# A two-helix minibinder on an AraC family regulator

The starting design was a 67-residue minibinder that laid both of its helices against an AraC family transcriptional regulator from Paraburkholderia.

Target: MSASLVELARFKGGLSPRDLARAKELIDSNLSGAVSLAFLGKECGMSPNHFARAFKQSTGVPPHRWLLLRRVELAKALIEGGDMTASEIASATGFADQSHFIRVFSRIVGVTPAAWKGTRSYVWPPQRKEQ

Starting design: SEESIKRRLEKAKQAEKNTKDLIKEIREKIKIIKEGKISEEEYKKIISEIIEDIQNLIEFVEDVALE

This is the structural model for those sequences.
């Protein structure tokens, strides 16, 4: 089997470690803004559909879902920081407004941001998803 | 608010562009299939890619709907 075929089998539809790190960096650098599938694909030498499939193979989730999950993780960190309103957190994490933030956070986390913040202040341990 | 509406419109515009880019690839592959000037092995490969591309499009639309 040629070296090219072995390399294709090794990646099996995923991104190389270099391309994965680059894609994650680009998404993290643009959490509050717009992320183009065409741009991400171009950075990895792939079409938009090829990139979306390869990203999902490497991370377990499609690129847009990954972006939403990263925004929610940033929001959790800002809540733990203690001094921002829901409106301010929404703006800082790339949600259109407070109601958009609350809806997406609640769908992903399972509770509202206010409820999640409240459980962080209880004596017994809060429920947190492992990274 | 007017700023909130502008941000929602910009996100919708971005989702539309991503959707159009994904659809464009599917249309190009369908055109190749319809021209019929490819081997049976190439035909099977392109059909498989179209199916995967449609699955990606569905997932993208579902994820946008979370917002």
């Amino acid at each position: 089997m040629s070296a090219s075929l072995v390399e294709l089998a090794r990646f099996k539809g995923g991104l190389s470690p270099r391309d994965l790190a680059r894609a994650k960096e680009l998404i993290d650098s643009n959490l509050s803004g717009a992320v183009s599938l065409a741009f991400l694909g171009k950075e990895c030498g792939m079409s938009p559909n090829h990139f979306a499939r390869a990203f999902k193979q490497s991370t377990g989730v499609p690129p847009h879902r990954w972006l939403l999950l990263r925004r929610v993780e940033l929001a959790k960190a800002l809540i733990e920081g203690g001094d921002m309103t829901a409106s301010e957190i929404a703006s800082a994490t790339g949600f259109a407004d407070q109601s958009h933030f609350i809806r997406v956070f609640s769908r992903i986390v399972g509770v509202t941001p206010a409820a999640w913040k409240g459980t962080r202040s209880y004596v017994w341990p809060p429920q947190r998803k492992e990274q | 608010s007017e700023e909130s509406i502008k941000r929602r419109l910009e996100k919708a515009k971005q989702a539309e562009k991503n959707t159009k880019d994904l659809i464009k690839e599917i249309r190009e592959k369908i055109k190749i299939i319809k021209e019929g000037k490819i081997s049976e092995e190439e035909y099977k490969k392109i059909i498989s890619e179209i199916i995967e591309d449609i699955q990606n499009l569905i997932e993208f639309v579902e994820d946008v709907a979370l917002e």

Helix 1 ran from the target's D97, past L37, to S47 and N49. Helix 2 came back along the target's R53, K56 and R65, meeting each with an acidic side chain, and the binder's tail rested against L68, H100 and V104.

None of these binders was made or assayed, so every structure and binding effect here is a prediction. Each candidate carried a few swaps in the binder and was compared with the parent, the best design up to that point.

## The tail and the middle of the interface

The first candidate combined D21Y and L66W. D21 had only grazed the target's A38 and P48, while L66 lay against its R65 and L68. The candidate scored far below the parent, and the model could not place it reliably. The larger rings may have crowded the interface.

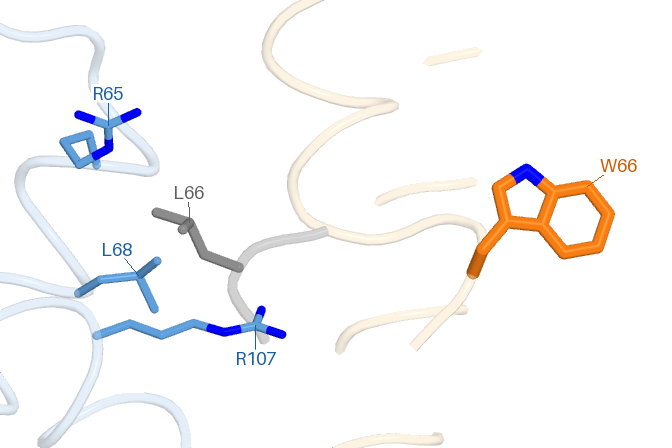
L66W near the target's R65, L68 and R107, overlaid on the parent's pose, with the old side chain gray, the new one orange and target residues blue. Throughout, dashed lines are the polar contacts of just the one model drawn; the description keeps to bonds found in a majority of the models.

Next came N18R, N56A and E59D. N18 had hydrogen-bonded to the target's L37 backbone, N56 had bonded to its N49, and E59 had formed a salt bridge with its K56. By the model, this candidate was far less likely to bind. With no dependable pose, the loss could not be traced to any one swap.

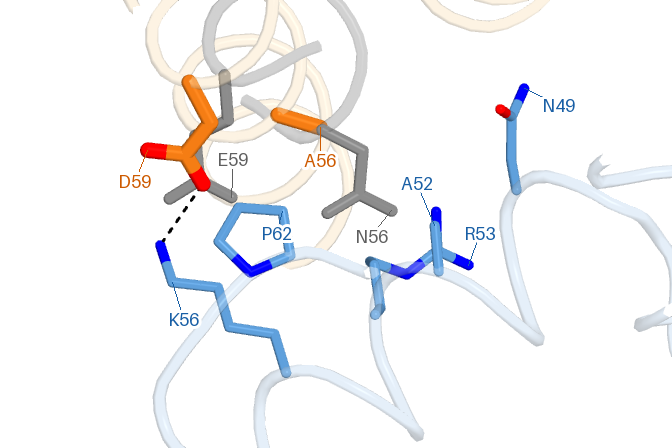
E59D and N56A with the target's N49, R53, K56 and P62.

## Along helix 1

K11L was paired with I58K. K11 had bonded to the target's G94 backbone and rested on F95, A96 and H100, close to the positive R71; I58 had no lasting contact. This candidate scored above the parent. L11 touched the target only lightly, and the binder's R7 gained a hydrogen bond to the target's S32 backbone, though the binder's E67 lost a salt bridge to R71. Removing a positive charge near R71 may have helped, but I58K could also have contributed. Both swaps were carried forward.

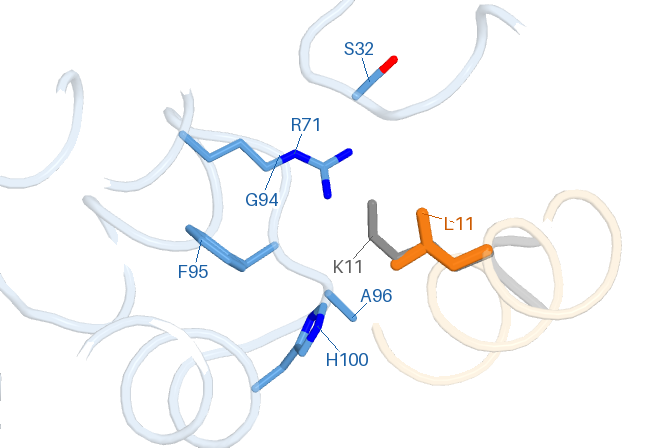
K11L among the target's R71, G94, F95, A96 and H100.

L22I and E25H altered the far end of the helix. L22 had sat against the target's L37, P48 and N49, and E25 had hydrogen-bonded to its S47 and N49. The result scored below the parent. I22 lost P48, and H25 stayed in contact but made no hydrogen bonds, which plausibly weakened this anchor.

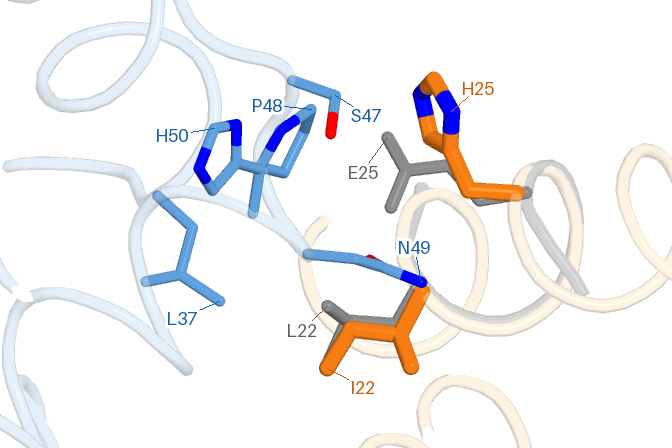
E25H and L22I beside the target's L37, S47, P48 and N49.

Another candidate carried L11W, D21F and N56Q. L11 had brushed the target's R71 and H100, D21 had brushed its P48, and N56 had bonded to its N49 backbone. The model rated binding much less likely and settled on no clear pose. All three side chains grew, so crowding was one possible cause.

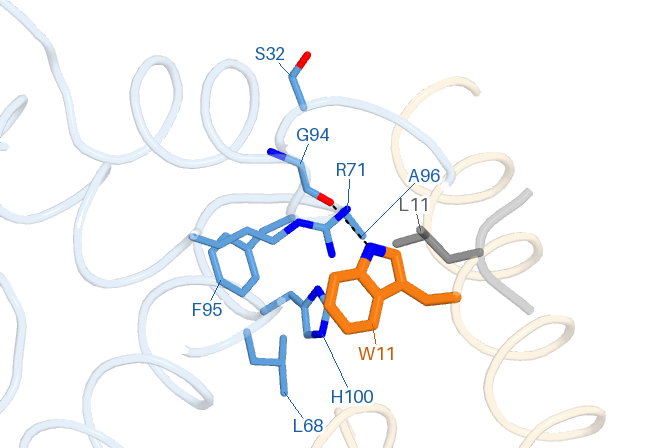
L11W near the target's R71, F95, A96 and H100.

D21V, E25R and E49W followed. E25 had held the target's S47 and N49, whereas D21 and E49 had only skimmed its P48 and R53, respectively. The score fell far below the parent's, and the placement was uncertain. Arginine cannot accept hydrogen bonds as glutamate does, which may explain part of the fall.

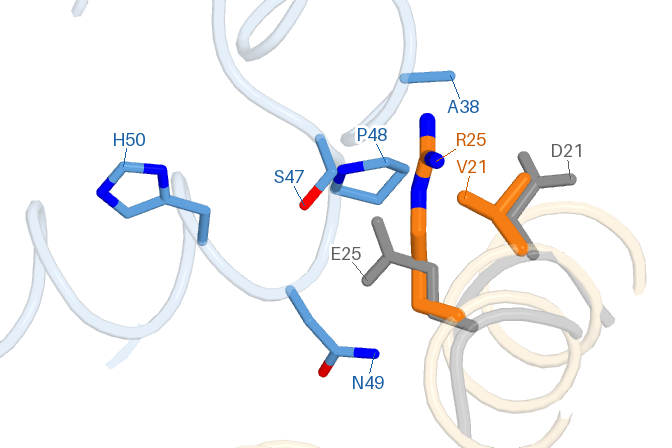
E25R and D21V near the target's S47, P48 and N49, overlaid on the parent's pose.

S4T came with E59G and A65H. S4 had hydrogen-bonded to the target's D97, E59 had paired with its K56, and A65 had no persistent contact. This one was far less likely to bind, by the model, and lacked a convincing pose. Glycine both removes the charge and tends to loosen a helix, making it a reasonable suspect.

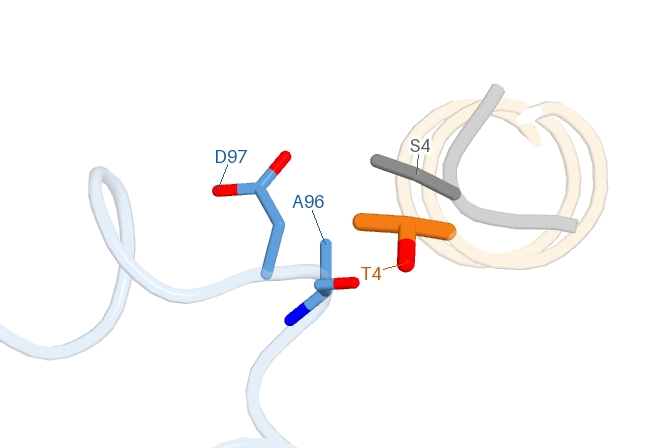
S4T by the target's A96 and D97, overlaid on the parent's pose.

Q14A and E25S shortened two side chains, Q14 having rested on the target's A34 and E25 having bonded to its S47 and N49. The candidate scored far below the parent. A14 hardly reached A34, and S25 hardly reached N49. Helix 1 had apparently lost its grip in both places.

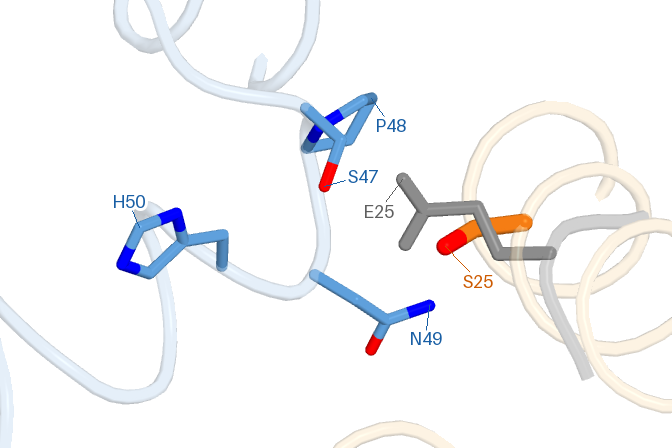
E25S facing the target's S47, P48 and N49.

## Charges and packing on both helices

D53N and F60V were tried together. The binder's D53 had formed a salt bridge with the target's R53, and F60 had lain against its H64. Predicted binding became much less likely. N53 still touched the target's N49 but made no salt bridge, and V60 left H64, only grazing L37. Either the lost charge or the lost ring could have been responsible.

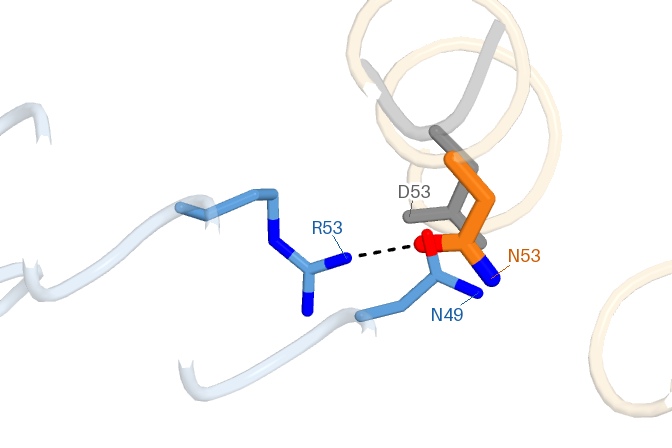
D53N with the target's N49 and R53.

Then came R7A and D63H. R7 had hydrogen-bonded to the target's backbone at S32 and G94, and D63 had paired with its R65. This candidate landed far below the parent, with no trustworthy pose. Alanine cannot make those bonds and histidine has no negative charge, so both ends of the interface probably suffered.

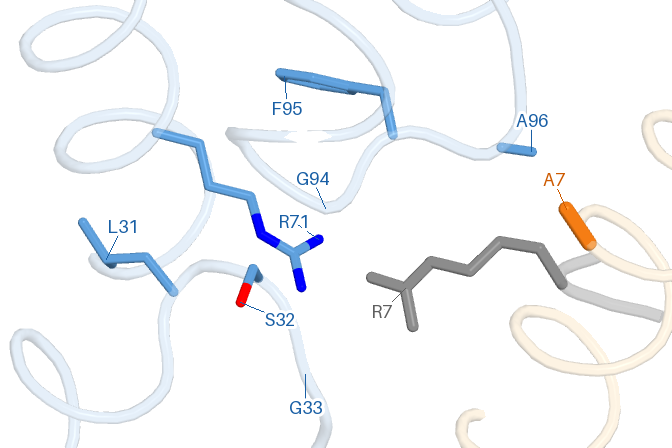
R7A near the target's S32, R71, G94 and A96.

E25K was combined with E41D. E25 had been bonded to the target's S47 and N49, while E41 made no regular contact. The model judged the candidate far less likely to bind and could not dock it with confidence. Reversing the charge at the interface seemed the likelier cause, though it was not isolated.

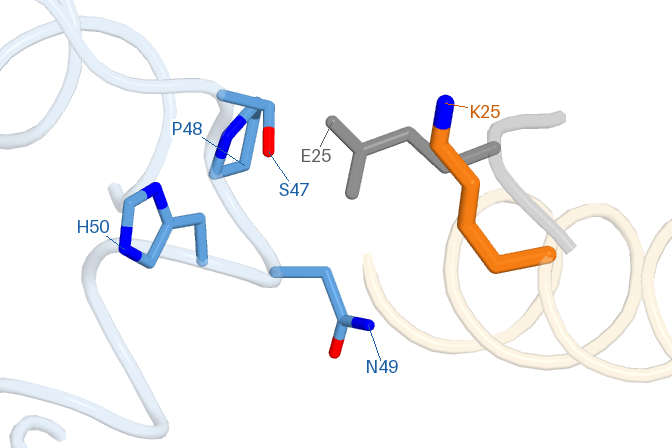
E25K beside the target's S47, P48 and N49.

S4L, N56M and F60T replaced residues that had bonded to the target's D97, bonded to its N49 backbone and rested on its H64, in that order. The score was far below the parent's, and no reliable pose emerged. Giving up polar bonds along with an aromatic contact may have cost too much.

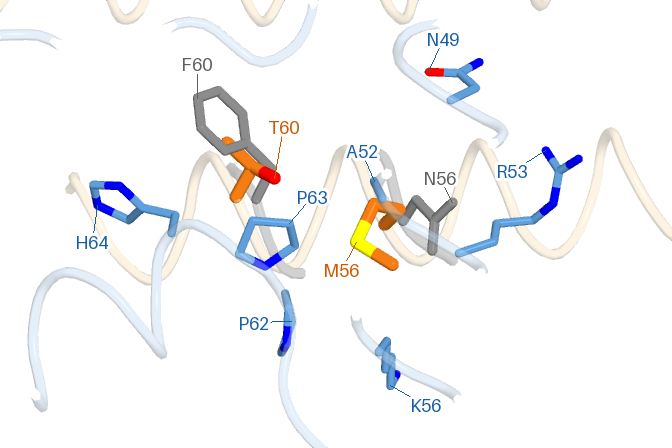
N56M and F60T near the target's N49, K56, P62 and H64.

E3K and A65M changed opposite ends of the binder, where neither old residue had kept steady contact with the target. By the model, this candidate was more likely to bind. K3 just reached the target's S91, the M65 backbone hydrogen-bonded to its R107, and the binder's D63 regained contact with its H64. Because the new bond came from the backbone, the contacts did not show why methionine would help. This became the parent.

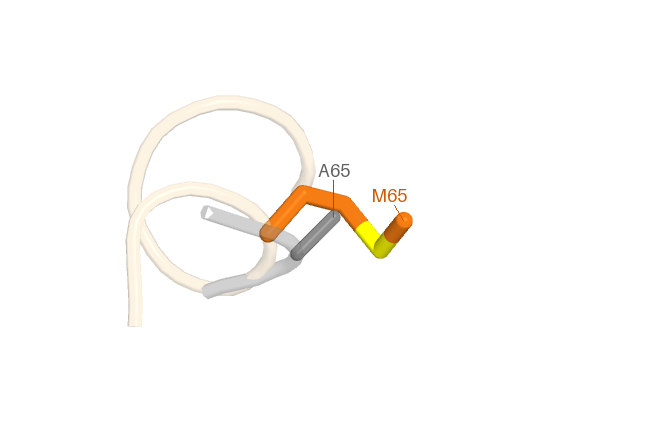
A65M, with no target residue close enough to be drawn.

## The basic patch and the flanking loops

E52K joined two swaps seen earlier, N56A and E59D. The binder's E52 had formed a salt bridge with the target's R53, N56 had bonded to its N49, and E59 had paired with its K56. The candidate scored above the parent. K52 lay against R53 without a salt bridge, A56 lightly touched the target's A52 and R53, and D59 kept the bridge to K56. The binder's D63 and E67 gained hydrogen bonds to the target's R65 backbone and H100, respectively.

Smaller side chains may have let helix 2 seat better. The earlier loss with N56A and E59D now pointed toward N18R, although the parent and position 52 also differed. All three swaps were kept.

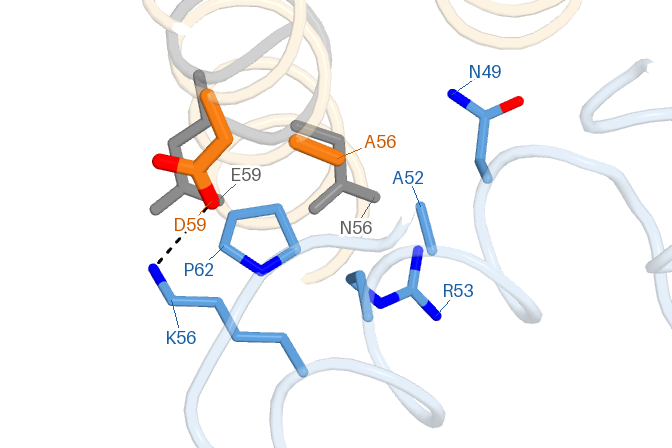
E59D and N56A facing the target's A52, R53, K56 and P62.

R7K was paired with K52Y. R7 now hydrogen-bonded to the target's backbone at S32, G33 and G94, and K52 rested on its R53. Binding was far less likely, by the model, and the pose was unresolved. Lysine keeps the charge but lacks arginine's broad set of hydrogen-bond donors, which may have mattered here.

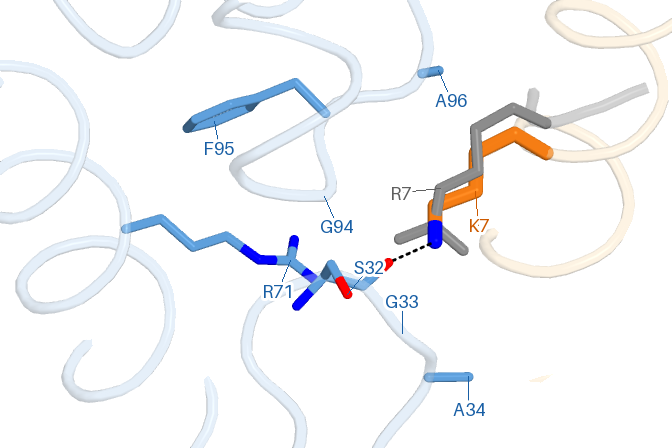
R7K near the target's S32, G33, G94 and A96.

Q14W and E25D came next. Q14 had bonded to the target's G33 backbone and touched A34, while E25 had bonded to its S47. This candidate scored far below the parent. Yet W14 spread onto the target's V35 and H64, and D25 bonded to both S47 and N49. The binder's R7 lost its hold on the target's G33 and some contact with G94, so the large ring may have disturbed that anchor.

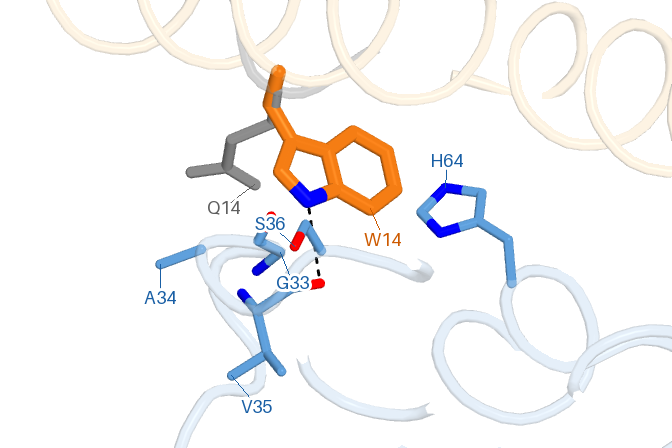
Q14W among the target's G33, A34, V35 and H64.

K52W and A56Y replaced a lysine resting on the target's R53 and an alanine skimming its A52 and R53. The model found this candidate much less likely to bind. W52 lay across the target's A52, R53 and K56, and Y56 reached L37 and P62 and bonded to H64. But the binder shifted, and its Q14, K17 and D21 lost contacts. The rings seemed to have gained surface at the expense of helix 1.

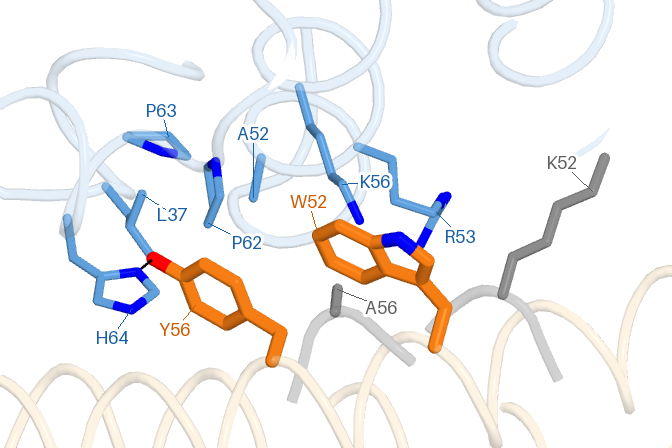
A56Y and K52W with the target's L37, R53, K56, P62 and H64.

K52R accompanied D59I. K52 had touched the target's R53, and D59 had paired with its K56. The score dropped far below the parent's, with no credible pose. Isoleucine cannot balance K56's charge, and arginine may have fitted poorly against R53.

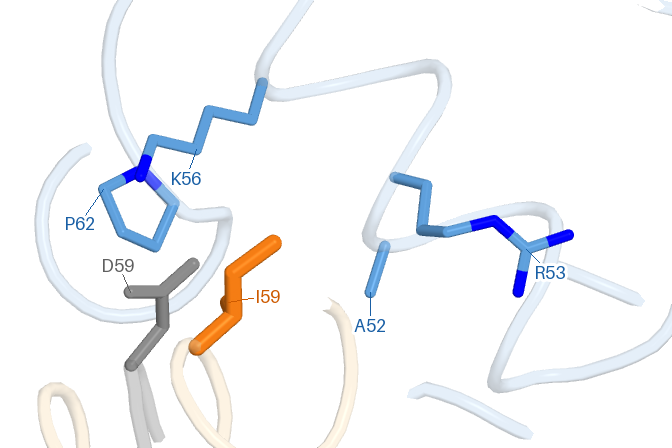
D59I near the target's K56 and P62.

E49D, L66R and E67I made up another candidate. E49 had grazed the target's R53, L66 had rested on its R65, L68 and R107, and E67 had hydrogen-bonded to its H64 and H100. By the model, binding was far less likely. D49 changed little, but R66 left R65 and L68 and put a positive charge beside R107. I67 kept the packing without the histidine bonds. Repulsion and lost hydrogen bonds probably both contributed.

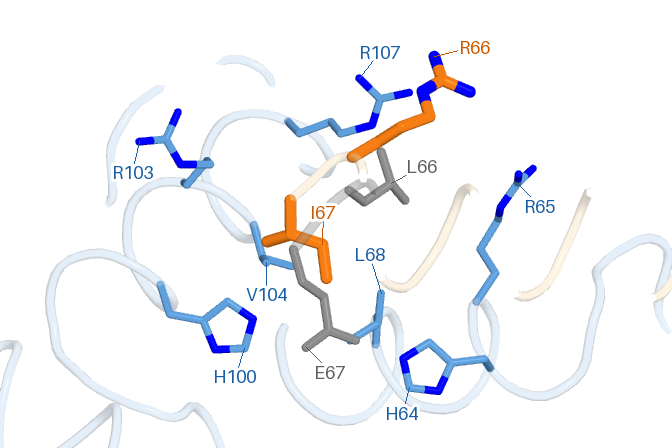
E67I and L66R among the target's H64, L68, H100 and R107.

## What the target wants

The best design carried E3K, K11L, E52K, N56A, I58K, E59D and A65M. It scored far above the start, and the model was confident of its interface.

Final design: SEKSIKRRLELAKQAEKNTKDLIKEIREKIKIIKEGKISEEEYKKIISEIIKDIQALKDFVEDVMLE

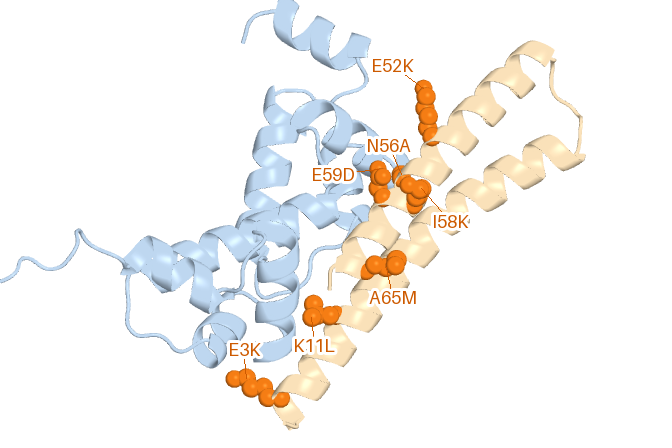
The whole final complex, with the target pale blue, the binder pale orange and side chains that differ from the start as orange spheres.

Swaps always came in groups, so the preferences at single positions remained inferences. On helix 1, the predictions favored arginine at 7 to hold the target's backbone at S32, G33 and G94, with S4 and R8 meeting its D97. They favored leucine at 11 near the target's R71, Q14 and N18 bonding to its backbone, and L22 against its L37. Glutamate suited position 25, by the target's S47 and N49, and every candidate that replaced it scored lower.

On helix 2, the predictions favored acidic residues at 53, 59 and 63, opposite the target's R53, K56 and R65. They also favored a small side chain at 56, phenylalanine at 60 against the target's H64, leucine at 66 against its L68, and glutamate at 67 bonding to its H64 and H100.

The predictions went against stripping those acidic partners, placing a positive charge beside the target's R107, and adding large rings at 11, 14, 21, 52, 56 or 66. Even where such rings made new contacts, established ones were lost and predicted binding fell.